An Antibody Fv Against an Archaeal Toxin-Family Protein

The target is the cytotoxic translational repressor of a toxin-antitoxin stability system, from Archaea; the sequence may be one domain of it.

Target sequence: MSYNVLIAADAREYVSVLDEKSTRIVKENLRKLADDPYPRPKSGSGDQEKVVVDGEEIYRLHIGRTHTAFYDVLEGENEVRVVEIMDIDEAHRRYD

Starting antibody Fv, heavy then light variable domain: VH: EVQLQESGPSLVKPSQTLSLTCSVTGDSDSKLTVSWIRKFPGNKLEYMGYIDAKGEPGYHPSLKSRISITRDTSKNQHYLQLSSVTTEDTATYYCANTKKGYWGEGTLVTVSA VL: DIVLTQSPATLSVTPGDSVSLSCRASQSVGFYRHWYQQKSHESPRLLIKYITTLASGIPSRFSGSGSGTDFTLSINSVETEDFGMYFCQQSYMDDITFGGGTKLEIK

Modelled complex:
Amino acid sequence: MSYNVLIAADAREYVSVLDEKSTRIVKENLRKLADDPYPRPKSGSGDQEKVVVDGEEIYRLHIGRTHTAFYDVLEGENEVRVVEIMDIDEAHRRYD
Amino acid sequence: EVQLQESGPSLVKPSQTLSLTCSVTGDSDSKLTVSWIRKFPGNKLEYMGYIDAKGEPGYHPSLKSRISITRDTSKNQHYLQLSSVTTEDTATYYCANTKKGYWGEGTLVTVSA
Amino acid sequence: DIVLTQSPATLSVTPGDSVSLSCRASQSVGFYRHWYQQKSHESPRLLIKYITTLASGIPSRFSGSGSGTDFTLSINSVETEDFGMYFCQQSYMDDITFGGGTKLEIK
């Protein structure tokens, strides 16, 4: 049930320059991926979604309307790999 | 503007510790993640490791037993130590922030008896 | 380690030619694929980040593309200042690696 959440260097760099409140919010939200990293089908939108970039599936997590985390789920390794975090405006420019 | 500059000895004997300094200007808040990369003869690049803005390092597994990356925020300097060097460690060493594209000029370190 | 294999090792061209440099990753790295240029006696210079995005100050004759584990740097109408080494890089997680390089040289 629980996954090991690994945070890549790019994501650590993003967090390292946040204030203490934002750091806590981001870390709390990332920790939730350990229990439930998959989007849940519901009517309406949720915090997590699957996206396809360059033919590869990746997931994103919206945090506090300001941050977006991009992550992979590796079932064979029981891992969630948080590859990058960016602000929502940058995420829009890059993926939307 | 952010500038990075490597310094240290150009010649190191086998079995000794290679010690290099990266001086950073234009980053007064010490928020920059600094990575170390080396280029071997033959133009092969190897990522060695980094230290983030909170002072936490990460190392390439092949170097983990020999490498130490540290910093002094009061001097805006970052340090690379590579122990037990051999001639195979001869390379040009760079400090950089690869995500933002900031690179030092590089310093050639020759390991020779 | 994720291995990046660049081809060709050397590409000899005349200024004005258009060229493509290839990089193949040993496994998928998503869009965390980048290109660097390094001229003699200079530090590496970021050209393309995230497959297709030009880095600041890079001329539009450079472009990137990618599919699956393959990605490509294209130079439309090579200029004399473009000769040098080109490296691909991936930054997926903490396993950051570079390709072996392609030398672009004058014919």

Every structure and binding effect described here is a computed prediction, and none has been measured in a laboratory. Antibody residues carry the prefix H: (heavy) or L: (light) and are numbered sequentially along each chain; residues without a prefix belong to the target.

1. The first mutant is H:Lys54Arg/L:Phe31Val. H:Lys54, in CDR-H2, packs against Ser16 but lies near the like-charged Lys27. L:Phe31, in CDR-L1, packs on Val53 and Tyr95. The double mutant is predicted to improve binding, and both mutations enter the working design. H:Arg54 now hydrogen-bonds to Thr23 and to the backbone of Val15, Ser16 and Leu18, while L:Val31 keeps only Val53. Arginine's greater hydrogen-bonding capacity may help, but the pair does not separate the two contributions.

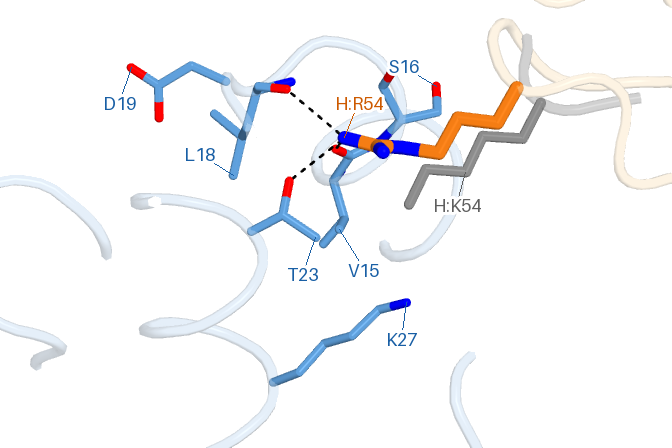
Close-up of H:Lys54Arg, with the old side chain gray, the new one orange, and target residues Val15, Ser16, Leu18, Asp19, Thr23 and Lys27 blue. Only one of the repeated predictions is pictured each time, with dashes for its possible hydrogen bonds; only those that persist from model to model count as bonds in the text.

2. The next mutant is H:Thr33Ala/H:Arg54Trp. H:Thr33, in CDR-H1, packs on Glu13; H:Arg54 makes the hydrogen bonds just described. The modelled interface deteriorates, and the working design stands. H:Ala33 has little contact with Glu13, and H:Trp54 packs on Arg12, Val15 and Lys27 without the hydrogen bonds. A new salt bridge from L:Asp94 to Arg12 does not make up the difference. Lost polar contact is a plausible cause, though either mutation could be responsible.

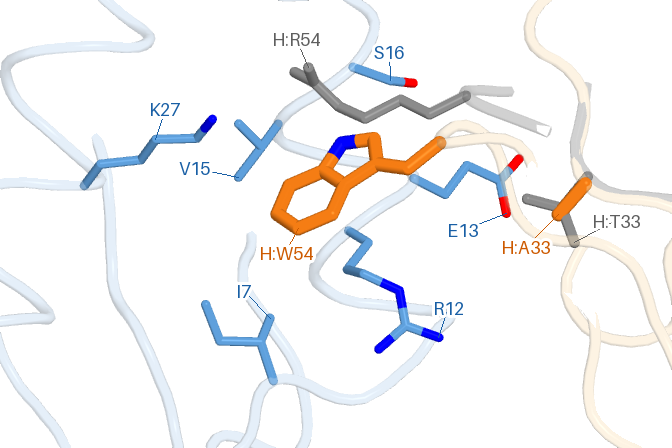
Close-up of H:Arg54Trp and H:Thr33Ala, with target residues Ile7, Arg12, Glu13, Val15, Ser16 and Lys27.

3. L:Ser91Pro changes a CDR-L3 residue that has only marginal contact with Asp10. Predicted binding is essentially unchanged, so the mutation is not adopted. L:Pro91 is equally marginal, now beside Ala9, but the modelled pose shifts around it: H:Lys99 gains packing on Asp10 and Glu13, while L:Tyr32 loses a hydrogen bond to Glu84. Gains and losses may offset one another; the contacts do not settle the matter.

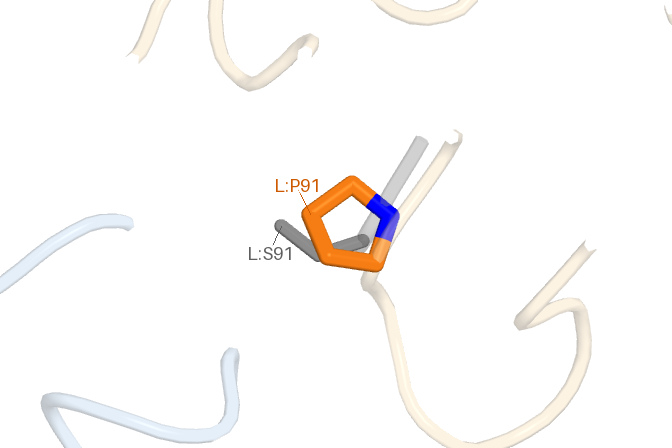
Close-up of L:Ser91Pro, where no target residue is close enough to be drawn.

4. H:Arg54Phe/L:Tyr92Asp alters both chains. H:Arg54 is the hydrogen-bonding CDR-H2 residue; L:Tyr92, in CDR-L3, hydrogen-bonds to Asp72 and packs on Asp72 and Val83. Binding is predicted to be severely impaired, and neither mutation is kept. The model gives no reliable placement for the complex, so new contacts cannot be read. One concern is that L:Asp92 would bring negative charge towards the acidic Asp72, but the share of each mutation remains unknown.

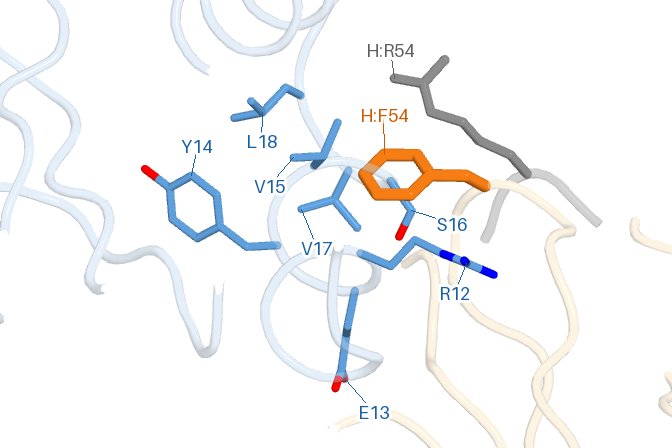
Close-up of H:Arg54Phe, laid onto the earlier design's pose, with target residues Arg12, Glu13, Tyr14, Val15, Ser16, Val17 and Leu18.

5. L:Tyr92Trp tests the same CDR-L3 position alone, replacing the tyrosine that bonds to Asp72 and packs on Val83 with a larger aromatic residue. The modelled interface deteriorates drastically, and L:Tyr92 stays. Again the complex has no trustworthy pose. Since aromaticity is preserved, the likely problem is tryptophan's size or the loss of the tyrosine hydroxyl.

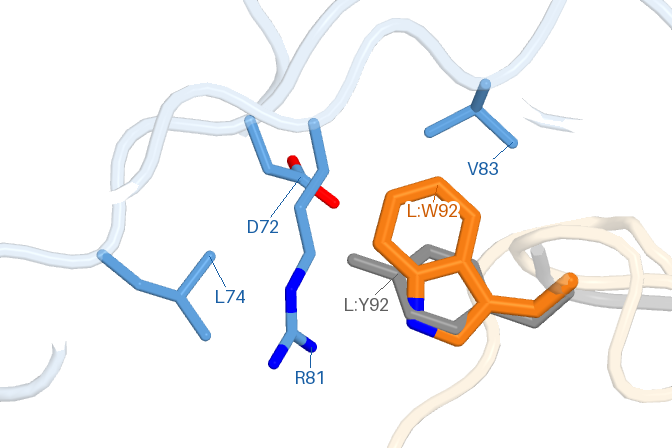
Close-up of L:Tyr92Trp, laid onto the earlier design's pose, with target residues Asp72, Leu74, Arg81 and Val83.

6. L:Gly30Ile places a branched hydrophobic side chain in CDR-L1, where glycine has only slight contact with Glu56. This mutant is predicted to improve binding greatly, and L:Ile30 joins the working design. It packs on Ile58 and Asp72, and L:Val31 now reaches Ile58 too. Elsewhere, H:Lys99 forms a salt bridge with Glu84, while H:Thr33 and H:Tyr50 lose contacts with Glu13 and Arg12. The added hydrophobic surface beside Ile58 is the simplest explanation.

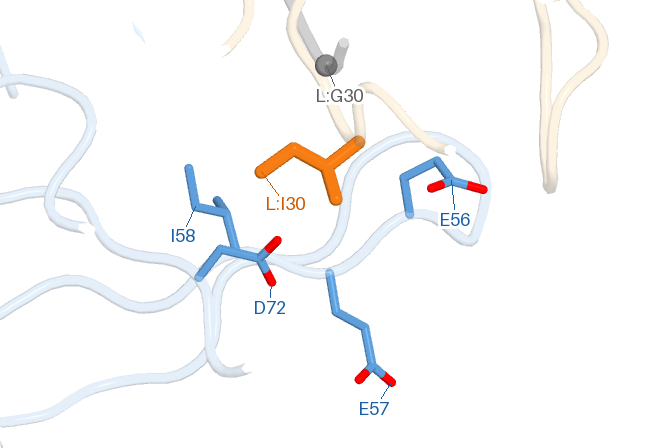
Close-up of L:Gly30Ile, with target residues Glu56, Glu57, Ile58 and Asp72.

7. H:Asp52Tyr/L:Ile30Leu combines a CDR-H2 change with one in CDR-L1. H:Asp52 packs on Glu13 despite their like charges; L:Ile30 packs on Ile58 and Asp72. The predicted effect is a large loss of binding, and the working design is retained. Yet H:Tyr52 packs on Ala9, Arg12 and Glu13 and hydrogen-bonds to Arg12, and L:Leu30 touches the same residues as isoleucine did. The salt bridge from H:Lys99 to Glu84 disappears, which may contribute, but the pair leaves the cause open.

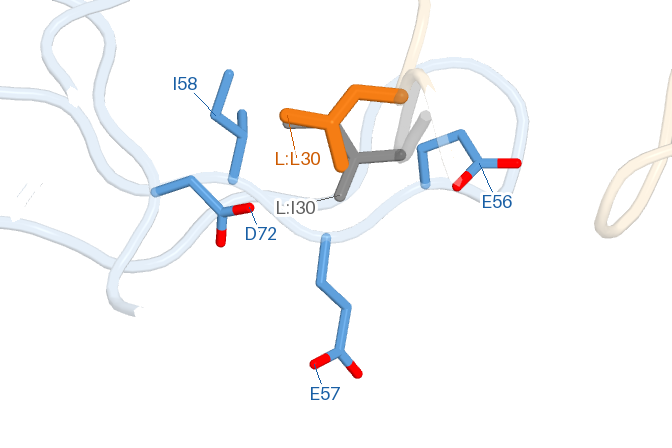
Close-up of L:Ile30Leu, with target residues Glu56, Glu57, Ile58 and Asp72.

8. In H:Ala53Ile/L:Ser91Asp, the CDR-H2 alanine starts with only a glancing contact to Glu13, and the CDR-L3 serine has no lasting target contact. The modelled interface improves, and both mutations are carried forward. H:Ile53 packs on Glu13 and Val17, and its backbone hydrogen-bonds to Glu13. L:Asp91 still has no lasting contact. The larger hydrophobic side chain beside Val17 offers a likely reason, though L:Asp91 was not tested separately.

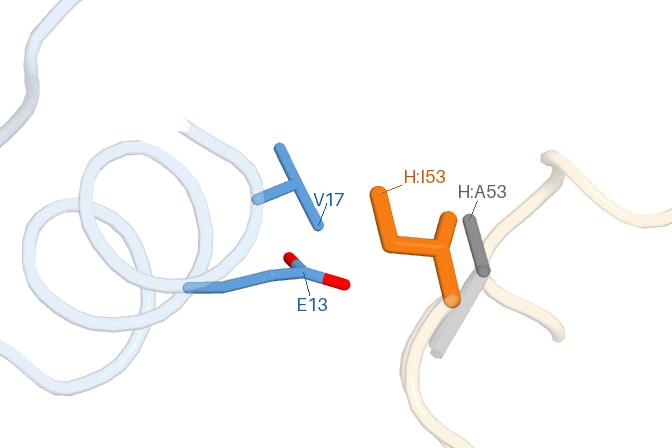
Close-up of H:Ala53Ile, with target residues Glu13 and Val17.

9. L:Tyr32Phe removes a single hydroxyl group in CDR-L1. The tyrosine packs on Ile58, Val83 and Glu84 and hydrogen-bonds to Glu84. The mutant is predicted to bind far less well, so tyrosine remains. L:Phe32 keeps all three packing contacts but not the hydrogen bond. Loss of that polar link to an acidic residue is the natural inference, although the third mutant lost the same bond without a net penalty.

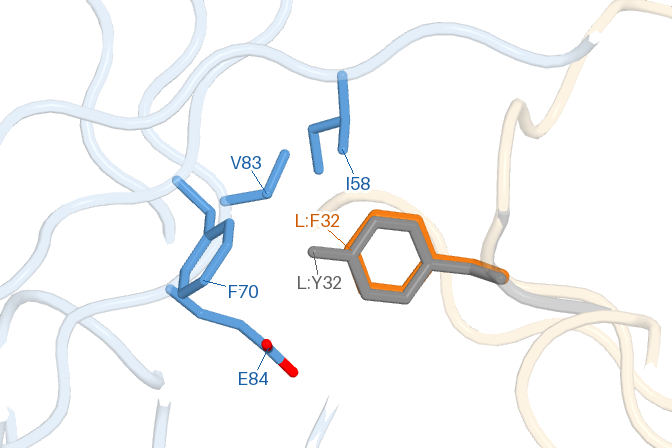
Close-up of L:Tyr32Phe, with target residues Ile58, Phe70, Val83 and Glu84.

10. L:Ile30Leu now appears alone, in the working design that includes H:Ile53 and L:Asp91. The isoleucine packs on Ile58 and Asp72. Predicted binding falls sharply, and L:Ile30 is retained. Leucine packs on the same two residues, but H:Lys99 loses its salt bridge to Glu84 and L:Arg33 its packing on Glu56. The two side chains are equally hydrophobic in broad terms, so their different branching may matter; the direct contacts alone do not explain so large a drop.

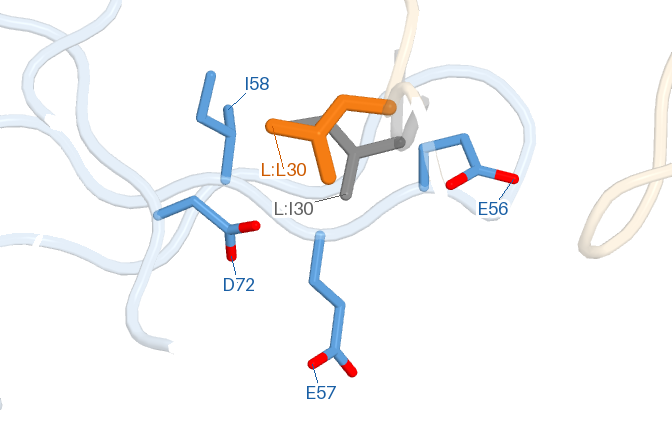
Close-up of L:Ile30Leu in the updated working design, with target residues Glu56, Glu57, Ile58 and Asp72.

11. H:Ile53Trp/L:Val31Tyr introduces two large aromatic residues. H:Ile53 packs on Glu13 and Val17 and bonds to Glu13 through its backbone; L:Val31 packs on Val53 and Ile58. The modelled interface worsens dramatically, and both changes are dropped. No dependable pose emerges to show new contacts. Excess bulk is a reasonable suspicion, but the result cannot be assigned to either position.

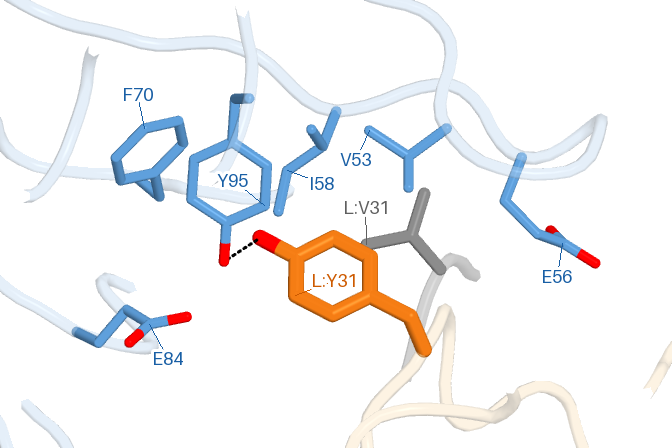
Close-up of L:Val31Tyr, with target residues Val53, Glu56, Ile58, Phe70, Glu84 and Tyr95.

12. H:Arg54Asp/L:Val31Phe reverses a charge in CDR-H2 and enlarges a side chain in CDR-L1. H:Arg54 packs on and hydrogen-bonds to Ser16; L:Val31 packs on Val53 and Ile58. A severe loss of binding is predicted, leaving the working design unchanged. H:Asp54 has only a faint contact with Arg12, whereas L:Phe31 keeps both old contacts and adds Tyr95. The shorter, acidic H:Asp54 may be unable to replace arginine's contacts, but the mutations are not separated.

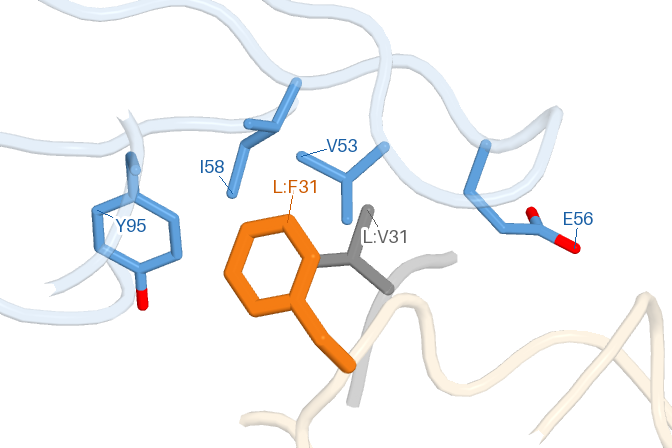
Close-up of L:Val31Phe, with target residues Val53, Glu56, Ile58 and Tyr95.

13. H:Tyr50Arg/H:Ile53Trp places both mutations in CDR-H2. H:Tyr50 lies at the edge of contact with Ala9, while H:Ile53 packs on Glu13 and Val17 and makes its backbone bond to Glu13. Binding is predicted to be impaired, and the pair is set aside. H:Arg50 gains only a marginal approach to Asp10. H:Trp53 packs on Glu13, Ser16 and Val17 but lacks the backbone hydrogen bond, a possible reason for the decline.

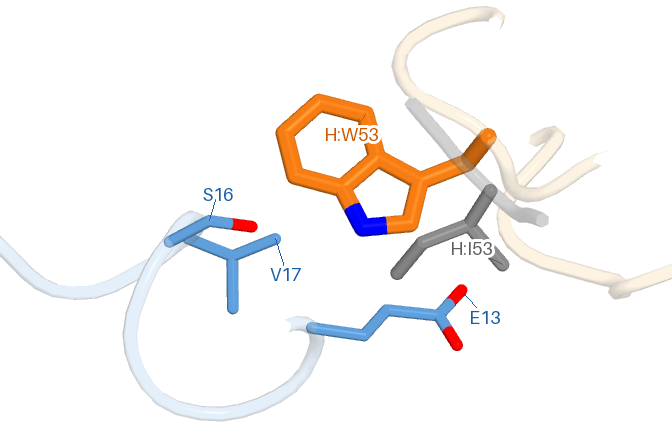
Close-up of H:Ile53Trp, with target residues Glu13, Ser16 and Val17.

14. H:Asp52Asn neutralizes a CDR-H2 side chain that packs on Glu13 in spite of their shared negative charge. The predicted binding holds steady, and aspartate stays in the working design. Asparagine maintains the packing and removes the like-charge contact. That relief apparently brings little net benefit here, and the contacts do not show why.

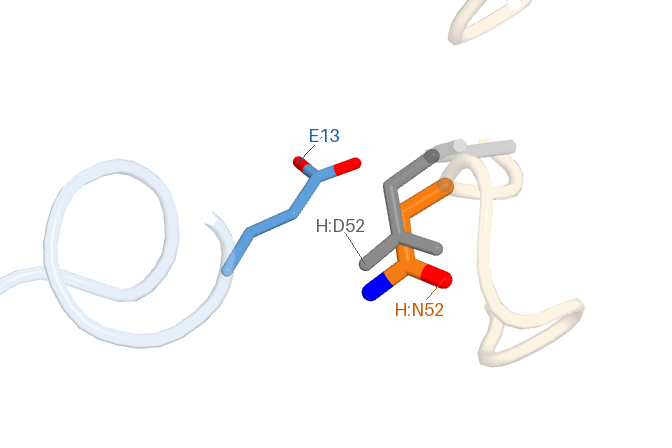
Close-up of H:Asp52Asn, with target residue Glu13.

15. H:Ile53Pro/H:Arg54Lys changes neighboring CDR-H2 residues. The isoleucine packs on Glu13 and Val17 with a backbone bond to Glu13; the arginine packs on and hydrogen-bonds to Ser16. The modelled interface deteriorates, so neither mutation is adopted. H:Pro53 keeps only its packing on Glu13, and H:Lys54 only its packing on Ser16. Fewer hydrogen bonds could account for the loss, with the balance between the two positions unresolved.

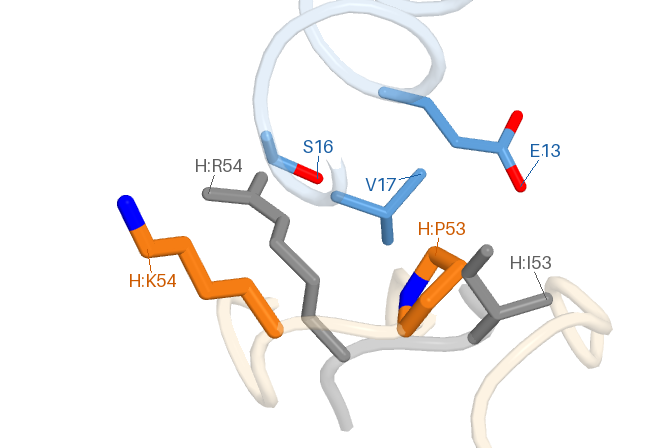
Close-up of H:Ile53Pro and H:Arg54Lys, with target residues Glu13, Ser16 and Val17.

16. H:Arg54Lys/L:Tyr92Ile pairs that same lysine with an aliphatic residue in CDR-L3. H:Arg54 contacts Ser16 as before; L:Tyr92 hydrogen-bonds to Asp72 and packs on Val83. This mutant is predicted to lose binding heavily, and the working design holds. Its pose is too uncertain for contacts to be assigned. Isoleucine's side chain cannot hydrogen-bond to Asp72, a likely handicap, but the paired lysine prevents a firm attribution.

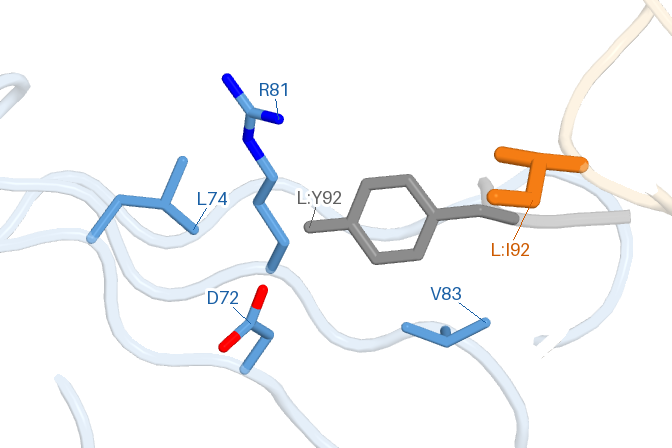
Close-up of L:Tyr92Ile, laid onto the earlier design's pose, with target residues Asp72, Leu74, Arg81 and Val83.

17. H:Arg54Leu/L:Tyr50Glu removes a positive charge from CDR-H2 and adds a negative one in CDR-L2. H:Arg54 packs on and bonds to Ser16; L:Tyr50 packs on and hydrogen-bonds to Arg94. Binding is predicted to suffer badly, and both mutations are rejected. H:Leu54 retains only packing. L:Glu50 gains a salt bridge to Arg94 and a hydrogen bond to Tyr95, but sits near the like-charged Glu84, and H:Lys99 loses its salt bridge there. Repulsion from Glu84 may outweigh the gains, though the pair leaves this uncertain.

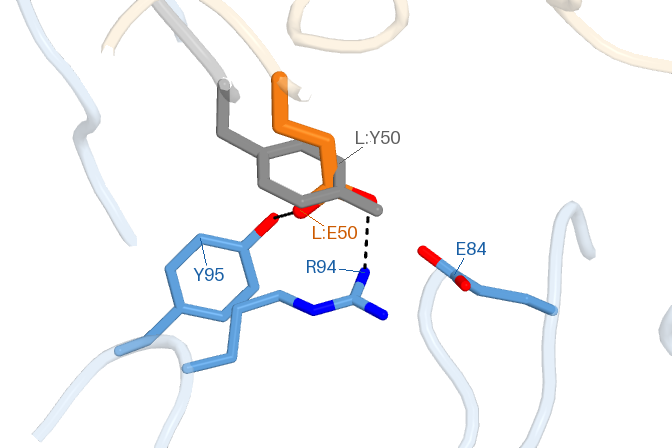
Close-up of L:Tyr50Glu, with target residues Glu84, Arg94 and Tyr95.

The best design is therefore the eighth mutant, which carries H:Ala53Ile, H:Lys54Arg, L:Gly30Ile, L:Phe31Val and L:Ser91Asp. It is predicted to bind far better than the starting antibody.

Final antibody Fv, heavy then light variable domain: VH: EVQLQESGPSLVKPSQTLSLTCSVTGDSDSKLTVSWIRKFPGNKLEYMGYIDIRGEPGYHPSLKSRISITRDTSKNQHYLQLSSVTTEDTATYYCANTKKGYWGEGTLVTVSA VL: DIVLTQSPATLSVTPGDSVSLSCRASQSVIVYRHWYQQKSHESPRLLIKYITTLASGIPSRFSGSGSGTDFTLSINSVETEDFGMYFCQQDYMDDITFGGGTKLEIK

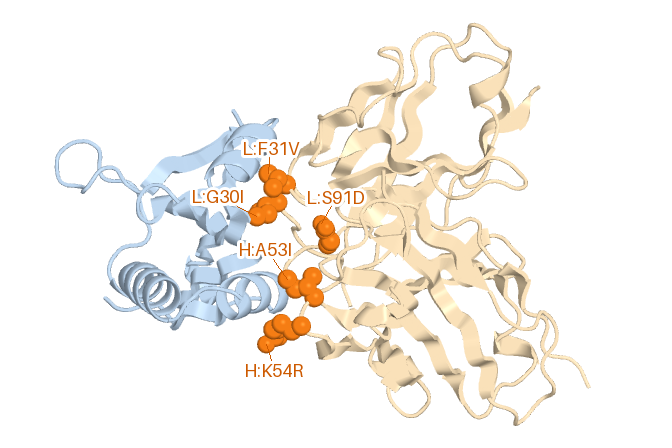
The whole final complex, with the target pale blue, the antibody pale orange, and the side chains that differ from the start shown as orange spheres.

What this target wants from a binder

The predictions favor a light chain that combines snug hydrophobic packing with well-placed polar groups. The clearest preference is at L:30, where isoleucine against Ile58 and Asp72 outperforms both glycine and leucine. At L:92, tyrosine suits Asp72 and Val83; tryptophan alone is strongly disfavored, and aspartate and isoleucine fail in pairs. At L:32, tyrosine is favored over phenylalanine, probably for its hydroxyl near Glu84.

Other preferences are less certain. Valine at L:31 and tyrosine at L:50 belong to the best design, but their alternatives were tested only in pairs. In CDR-H2, the predictions favor a medium-sized hydrophobic residue at H:53, facing Glu13 and Val17, and a hydrogen-bonding arginine at H:54, near Ser16. All the evidence at these two positions also comes from combined mutations. H:52 accepts aspartate or asparagine about equally, and L:91 tolerates serine or proline.

The target presents acidic residues at Asp10, Glu13, Glu56, Asp72 and Glu84. In the final model, H:Lys99 forms salt bridges with Asp10 and Glu84, and L:Arg33 with Glu56; keeping these basic residues is sensible, though neither was mutated. It is prudent to avoid new negative charge near Asp72 or Glu84, oversized aromatics at L:92, and the loss of polar groups that already have partners. A substitution that preserves its packing contacts can still be predicted to fail, as leucine at L:30 and phenylalanine at L:32 both show.